A glutamate on a surface loop stood out in an arginine-rich site on the target, a glycohydrolase toxin TNT-related protein from Actinomycetes. The binder was an antibody Fv, and its heavy (HC) and light (LC) chains are each numbered sequentially. All structures and binding changes here were computed, and none was measured.

Target: DASAWLQKLGVPREYRKEALQSFQPGTVSLEVAGSAQYGLRFFGGGSEALGRYITPNLPATRSDLALPSVNTMERLAQFRITEGSEYISGRVGPNFGYPGGGIQYYVPDPNVLVRVE

Starting design: VH: QVQLVQSGAEVAKPGTSVKLSCKASGYNFTNLNLQWVKQRPGQGLEWIGTIDTFDGRTGYAQKFQGKATLTADKSSKTVYMHLSSLASEDSAVYYCARRIDDEYRDPDYWGQGTSVTVSS VL: DIVMTQSHLSMSTSLGDPVSITCKASQDIYKYLAWYQQKPGQSPRRLIYSASYRDIGVPDRFTGSGAGTDFTFTISSVQAEDLAVYYCQQNFDEPSTFGGGTKLEIK

Backbone model:
């Protein structure tokens, strides 16, 4: 149960609904980061490099990731997830008028992310 | 836990320069931008600029281009602000702060401020 | 640059009363607006981000609302420790900009 995973991972109750709604139902899994677990994040404009949502693979479009227009997507950051950290993987749900459908990782504690490259 | 510790007060003569520092701890230094804010005595807050601590990319408010220069040292986890050609209007408290966007939902953190006094 | 206007430089209120402080942006900044509290001799502290979300540890009496160009910060029941200068800040576009501040005083 994804809600139980979020509680286990220390996500406050008021943010669990938002996190669950960011995914397509039935597509989520609880994962443990290996020694070489990476994700990417588009940023720019009103969006900064660090966030709780990263995507494992390119290509990925604004539509696939359901990103808001304030994020100009002009820059790309890569993060390594610290080995052993738990995270949620699944398909991006609809948001900001976009259908989603790309793969995203939700990392509840962004302090386990290390910017690389 | 998260701390931004700024260098001590400066007294400087007009026309000289000073270099202020902001040492970060308790988080992954290169993950988040640092910004600098000026506050003259009894006045409001002015945004000076920001630095991406990963690659050193900077952005400045127009008023501070040529006045302020931001640099970062990853090994010491410290950001520096160099203020050039000091004048009386540069007398202020200068804060460093961790730059926060709306997708990063952790508390903000500010340094304690560094007072710069420019006296003739 | 996006100009942030706080129309009142100061406001007087009584302990226990509600107070609202306004901030107007010169263009649409959606919800990319934060509210800061600064007590005398202290660094600013963010209370509200994304127009309406409280930072961790911020008491329930502090709320924010609005979107677009018009934003409101409300203290539902003013307490003695709330006497401070309050600033809005937009983080929609560079350069980031602050409002001029509103000083809250006891009448």
């Amino acid at each position: 149960d994804a809600s139980a995973w979020l509680q286990k991972l220390g996500v406050p109750r008021e943010y669990r609904k938002e996190a669950l709604q960011s995914f397509q139902p039935g597509t989520v899994s609880l994962e443990v980061a290996g020694s070489a677990q990476y994700g990417l994040r588009f940023f720019g404009g009103g969006s900064e490099a660090l966030g709780r949502y990263i995507t494992p693979n390119l290509p990925a479009t604004r539509s696939d990731l359901a990103l808001p227009s304030v994020n100009t997507m002009e820059r790309l950051a890569q993060f390594r997830i610290t080995e052993g950290s738990e995270y949620i993987s699944g398909r991006v749900g609809p948001n900001f008028g976009y259908p989603g459908g790309g793969i995203q990782y939700y990392v509840p504690d962004p302090n386990v992310l290390v910017r690389v490259e | 836990q998260v701390q931004l510790v700024q260098s001590g007060a400066e007294v400087a003569k007009p026309g000289t320069s000073v270099k202020l520092s902001c040492k970060a701890s308790g988080y992954n230094f290169t993950n988040l931008n640092l910004q600098w804010v000026k506050q003259r005595p009894g006045q409001g807050l002015e945004w000076i600029g920001t630095i991406d601590t990963f690659d050193g990319r900077t952005g400045y408010a127009q008023k501070f281009q040529g006045k302020a220069t931001l640099t970062a040292d990853k090994s010491s986890k410290t950001v520096y602000m160099h203020l050039s050609s000091l004048a009386s209007e540069d007398s202020a408290v200068y804060y460093c702060a961790r730059r926060i966007d709306d997708e990063y939902r952790d508390p903000d953190y500010w340094g304690q401020g560094t007072s710069v006094t420019v006296s003739s | 640059d996006i100009v942030m206007t706080q129309s009142h430089l100061s406001m007087s209120t009584s302990l226990g009363d509600p107070v609202s402080i306004t901030c107007k942006a010169s263009q649409d900044i959606y919800k990319y607006l934060a509210w800061y509290q600064q007590k005398p001799g202290q660094s600013p502290r963010r209370l509200i981000y994304s127009a309406s979300y409280r930072d961790i540890g911020v008491p329930d009496r502090f709320t924010g609302s609005g979107a677009g160009t018009d934003f409101t910060f409300t203290i539902s029941s003013v307490q003695a420790e709330d006497l401070a200068v309050y600033y809005c800040q937009q983080n929609f576009d560079e350069p980031s900009t602050f409002g001029g501040g509103t000083k809250l005083e006891i009448k």

Each step mutated the best design so far, called the parent, which was replaced only when a variant improved on it. Binder residues are marked HC or LC, and all other residues belong to the target.

Step 1, HC Asp55Trp, replaced a CDR-H2 carboxylate that formed a salt bridge with Arg75. For this variant, the interface was predicted to bind far worse. No reliable pose emerged, so the cause is uncertain, but a bulky, neutral indole cannot offset an arginine's charge as aspartate does.

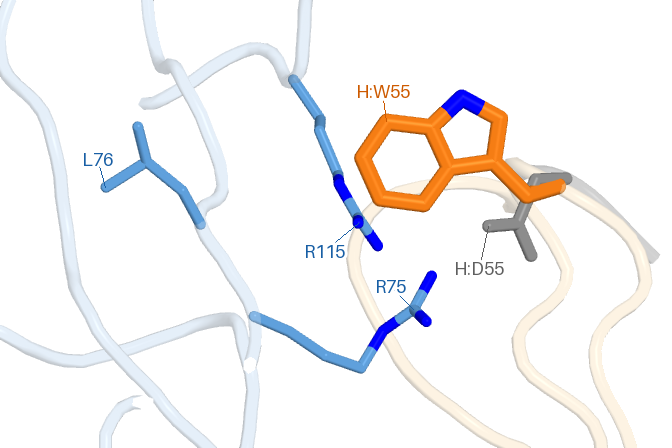
HC Asp55Trp is shown with Arg75, Leu76 and Arg115, with the old side chain gray, the new one orange and target residues blue. The close-ups each come from a single predicted structure, whose polar contacts are dashed; the text counts only contacts that most of the models share.

Step 2, HC Arg57Tyr, changed a nearby residue that lay against Arg75, positive charge beside positive charge. According to the prediction, it made the binder better at holding the target. The tyrosine still rested on Arg75, probably keeping useful contact without the repulsion. This variant became the parent.

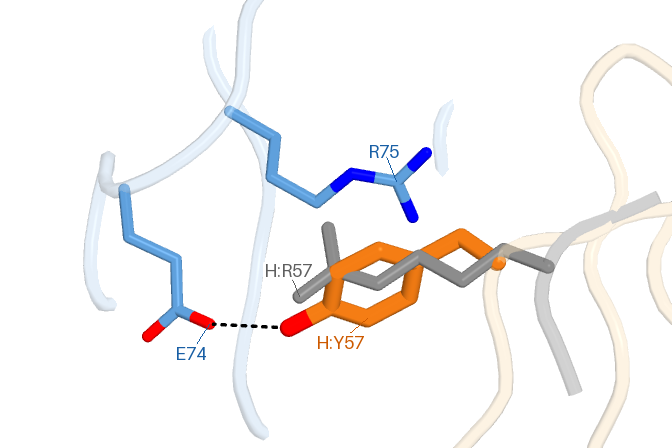
HC Arg57Tyr is shown with Glu74 and Arg75.

Step 3 was HC Asn33Asp + HC Arg105Gly. The asparagine had hydrogen-bonded to Glu48, while the arginine had bridged to Glu18 and leaned on Tyr15 and the like-charged Arg52. The pair seemed to diminish predicted affinity sharply. HC Asp33 made no lasting contact, and HC Gly105 only grazed Tyr15. Placing an acid near Glu48 and deleting a long side chain could both have hurt.

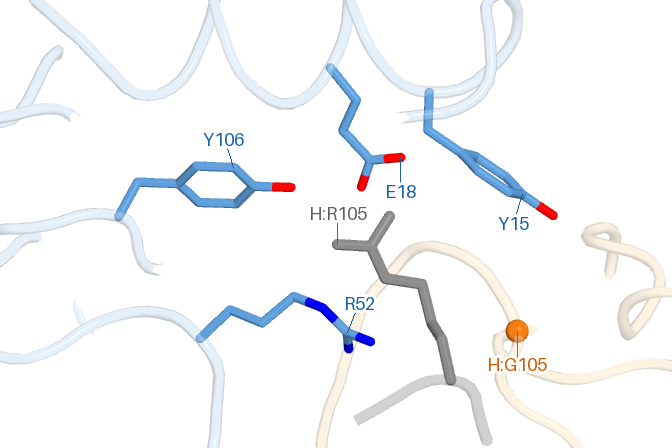
HC Arg105Gly is shown with Tyr15, Glu18, Arg52 and Tyr106.

Step 4, HC Tyr104Ala + LC Phe92Leu, altered two aromatics, the first lying on Leu50 and Pro110, the second on Val70. The modelled interface bound far worse. The leucine still met Val70 and added a backbone hydrogen bond to Gly46, but the alanine scarcely reached the target. Uncovering the nonpolar Leu50 and Pro110 was the likelier cost, though neither mutation was tested alone.

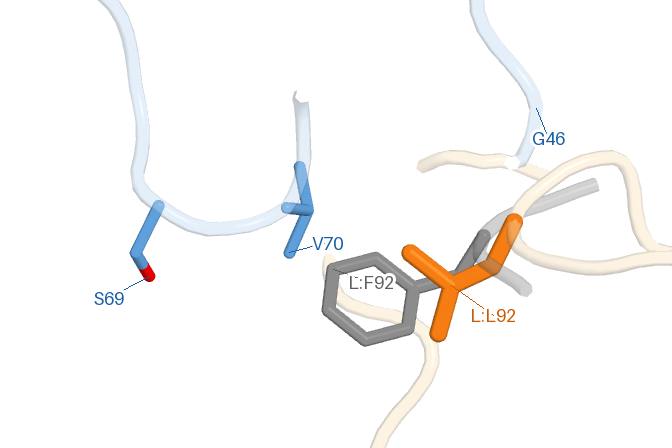
LC Phe92Leu is shown with Gly46, Ser69 and Val70.

Step 5 combined HC Asn31Ala + HC Tyr57Phe + HC Glu103Tyr. The asparagine had touched Leu50 and hydrogen-bonded to the backbone of Leu113 and Arg115, the tyrosine had rested on Arg75, and the glutamate had made a backbone hydrogen bond with Arg52. The prediction left the binder much worse at holding the target. HC Phe57 stayed on Arg75 and HC Tyr103 met Tyr53, but the pose shifted. Alanine has no amide to bond with the target backbone, which may have contributed.

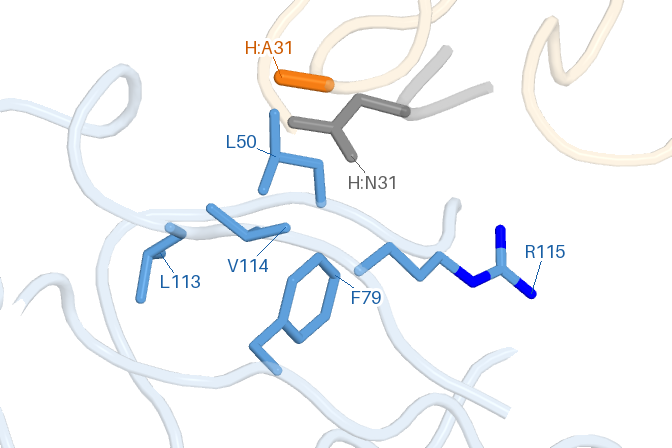
HC Asn31Ala is shown with Leu50, Phe79, Leu113, Val114 and Arg115.

Step 6 was HC Asp52Glu + HC Asp101Tyr + LC Tyr32Leu. HC Asp52 had paired with Arg75 and Arg115, HC Asp101 with Arg41 and the Glu48 backbone, and LC Tyr32 had covered Val70. Together they appeared to cut computed affinity steeply. The longer glutamate kept its salt bridges but came close to Glu48, the new tyrosine bonded to Glu48 but gave up Arg41, and the leucine stayed on Val70. Poorer charge matching is a plausible explanation.

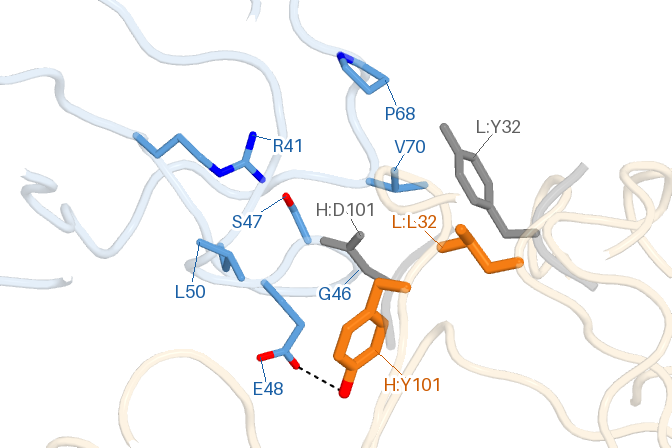
HC Asp101Tyr and LC Tyr32Leu are shown with Arg41, Gly46, Ser47, Glu48, Leu50, Pro68 and Val70.

Step 7, HC Arg99Lys, exchanged the CDR-H3 residue that lay along Glu48 and formed a salt bridge with it. This variant was predicted to bind about as well as the parent. Lysine made the same contacts, suggesting that either long cation can serve here. The parent was kept.

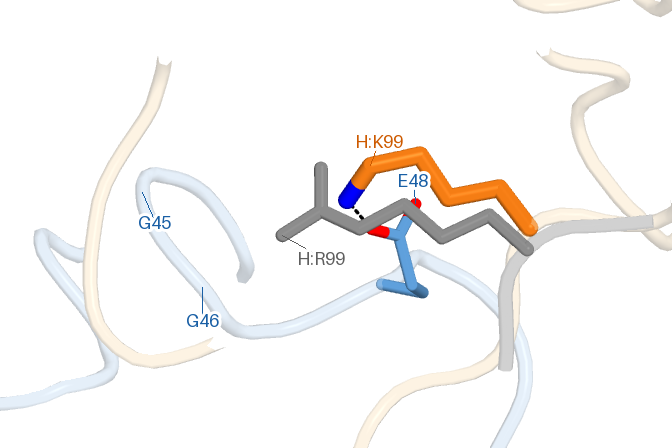
HC Arg99Lys is shown with Gly45, Gly46 and Glu48.

Step 8, LC Asn91Lys + LC Phe92Tyr, changed an asparagine that brushed Gly46 and Val70 and the phenylalanine on Val70. By the prediction, the binder held the target better. The lysine remained peripheral, while the tyrosine lay on Ser69 and Val70, hydrogen-bonded to Ser69 and made a backbone bond with Gly46. A ring with a hydroxyl plausibly suits this partly polar loop, although the lysine's share is unknown. Both mutations were carried forward.

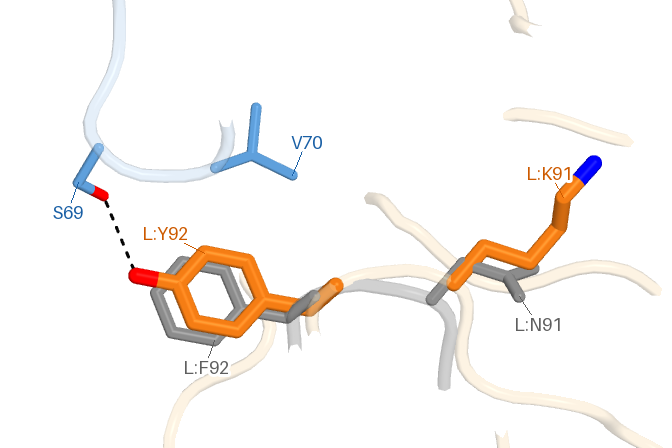
LC Phe92Tyr and LC Asn91Lys are shown with Ser69 and Val70.

Step 9, HC Tyr57Leu + LC Tyr49Phe, replaced the ring on Arg75 and a framework tyrosine hydrogen-bonded to Tyr15. The pair seemed to lower predicted affinity. Leucine still touched Arg75, but phenylalanine, lacking the hydroxyl, hardly met Tyr15. The lost bond may have mattered, as may the loss of an aromatic face beside the arginine.

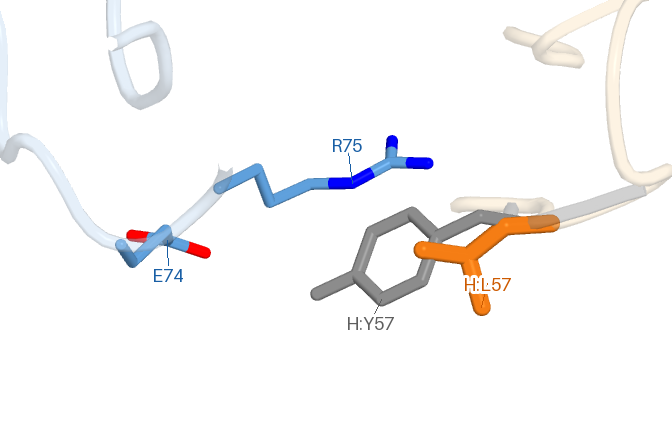
HC Tyr57Leu is shown with Glu74 and Arg75.

Step 10 was HC Phe54Asn + LC Glu94Asp. The phenylalanine had spanned Arg115, Val116 and Glu117, whereas the glutamate had only skimmed Gly45. The computed interface bound worse. The aspartate was just as marginal, and the asparagine no longer reached Val116, so reduced nonpolar contact was the more likely cause.

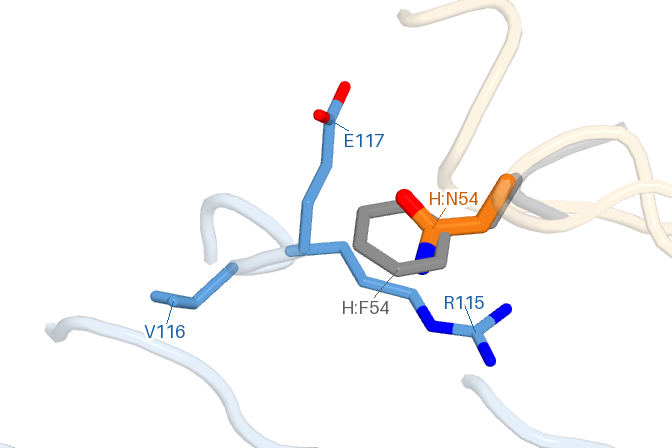
HC Phe54Asn is shown with Arg115, Val116 and Glu117.

Step 11 joined HC Arg99Lys + HC Asp101Tyr + HC Asp106Leu, at residues that had respectively bridged to Glu48, bridged to Arg41 and grazed Asn111. According to the prediction, the binder became worse at holding the target. Lysine kept its bridge, tyrosine lay along Gly46, Ser47 and Glu48, and leucine found no stable partner. Since the lysine alone had been neutral, suspicion falls on the two lost acids, especially the one paired with Arg41.

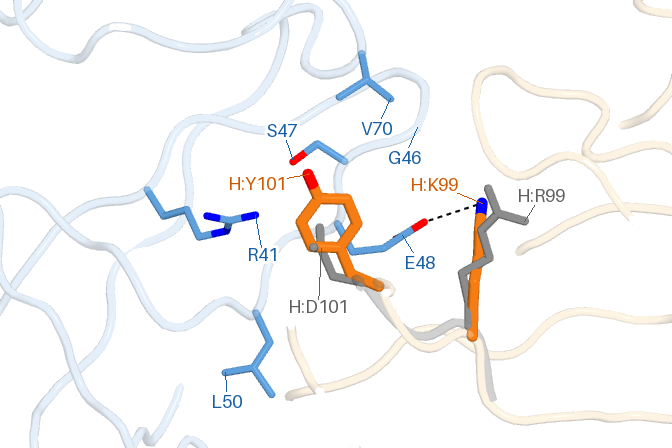
HC Asp101Tyr and HC Arg99Lys are shown with Arg41, Gly46, Ser47, Glu48, Leu50 and Val70.

Step 12 was HC Glu103Asp + LC Tyr53Arg + LC Asp93Glu. The glutamate had contacted Arg41, Arg52 and Tyr53, the tyrosine had rested on Tyr15, and the aspartate had brushed Gly45. The set seemed to enhance modelled affinity. HC Asp103 kept only the backbone bond with Arg52, and LC Glu93 stayed at the rim. LC Arg53 retained Tyr15 and added a salt bridge to Glu18, the most plausible source of the gain, though it was not isolated. All three mutations entered the parent.

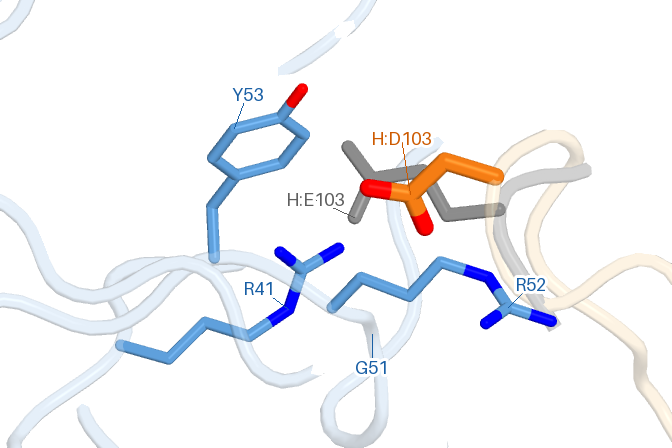
HC Glu103Asp is shown with Arg41, Gly51, Arg52 and Tyr53.

Step 13 was HC Arg99Leu + HC Arg105Leu + LC Glu93Asp. The arginines had engaged Glu48 and the Tyr15 and Arg52 patch, respectively, while the glutamate had skimmed Gly45 and Gly46. This interface was expected to bind worse. HC Leu99 lost the salt bridge, HC Leu105 settled on Pro12 and Arg52, and LC Asp93 remained marginal. HC Tyr104 also left Leu50 and Pro110. These losses apparently outweighed any relief of repulsion with Arg52.

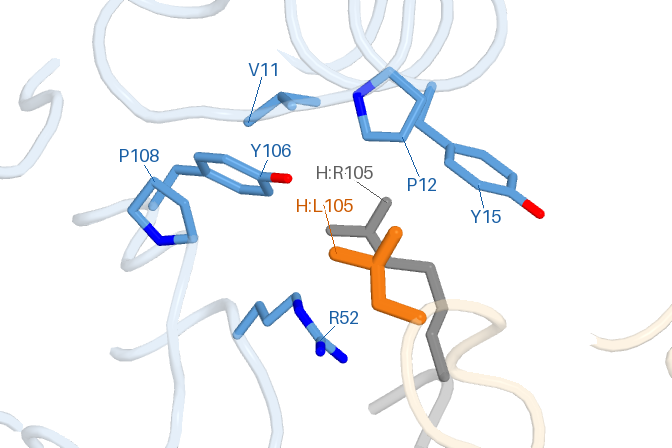
HC Arg105Leu is shown with Val11, Pro12, Tyr15, Arg52, Tyr106 and Pro108.

Step 14, HC Leu32Tyr, enlarged a CDR-H1 residue resting on Leu50. The prediction made the binder neither clearly better nor worse at holding the target. Tyrosine also sat on Leu50, and contacts gained in CDR-H1 may have balanced hydrogen bonds lost from CDR-H3. The parent was retained.

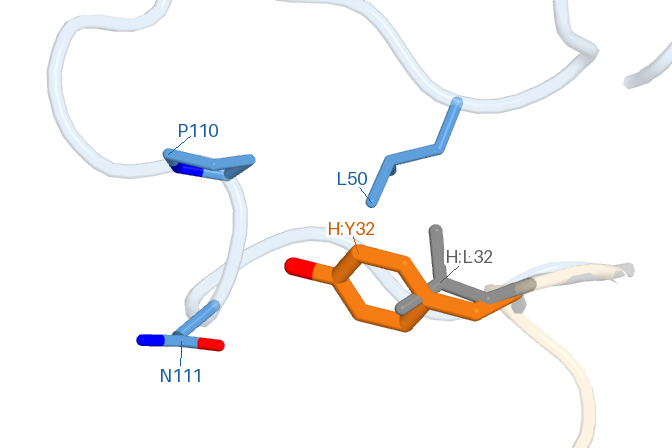
HC Leu32Tyr is shown with Leu50, Pro110 and Asn111.

The best design was therefore the step 12 variant, carrying HC Arg57Tyr + HC Glu103Asp + LC Tyr53Arg + LC Asn91Lys + LC Phe92Tyr + LC Asp93Glu. It had a confidently modelled interface and was predicted to bind far better than the start.

Final design: VH: QVQLVQSGAEVAKPGTSVKLSCKASGYNFTNLNLQWVKQRPGQGLEWIGTIDTFDGYTGYAQKFQGKATLTADKSSKTVYMHLSSLASEDSAVYYCARRIDDDYRDPDYWGQGTSVTVSS VL: DIVMTQSHLSMSTSLGDPVSITCKASQDIYKYLAWYQQKPGQSPRRLIYSASRRDIGVPDRFTGSGAGTDFTFTISSVQAEDLAVYYCQQKYEEPSTFGGGTKLEIK

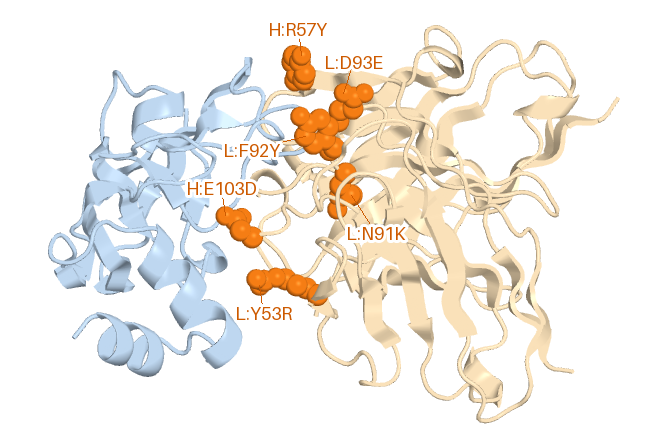
The whole final complex is shown with the target pale blue, the binder pale orange and side chains that differ from the start as orange spheres.

Overall, the predictions favored matching this target's charges locally: aspartates at HC 52 and 55 for Arg75 and Arg115, another at HC 101 for Arg41, arginine or lysine at HC 99 for Glu48, and arginine at LC 53 for Glu18. They favored aromatic rings at HC 54 over Val116, HC 57 on Arg75, HC 104 over Leu50 and Pro110, and LC 92 on Ser69 and Val70. The better designs also kept the HC Asn31 amide against the target backbone, and HC Arg105 and the LC Tyr49 hydroxyl beside Tyr15.

The predictions disfavored a cation beside Arg75, an extra acid near Glu48, shrunken aromatics and hydrophobic replacements for salt-bridging residues. Only the preferences at HC 55 and 57 and the tolerance at HC 32 and 99 were tested by single mutations, so the rest remain inferences from contacts and combined changes.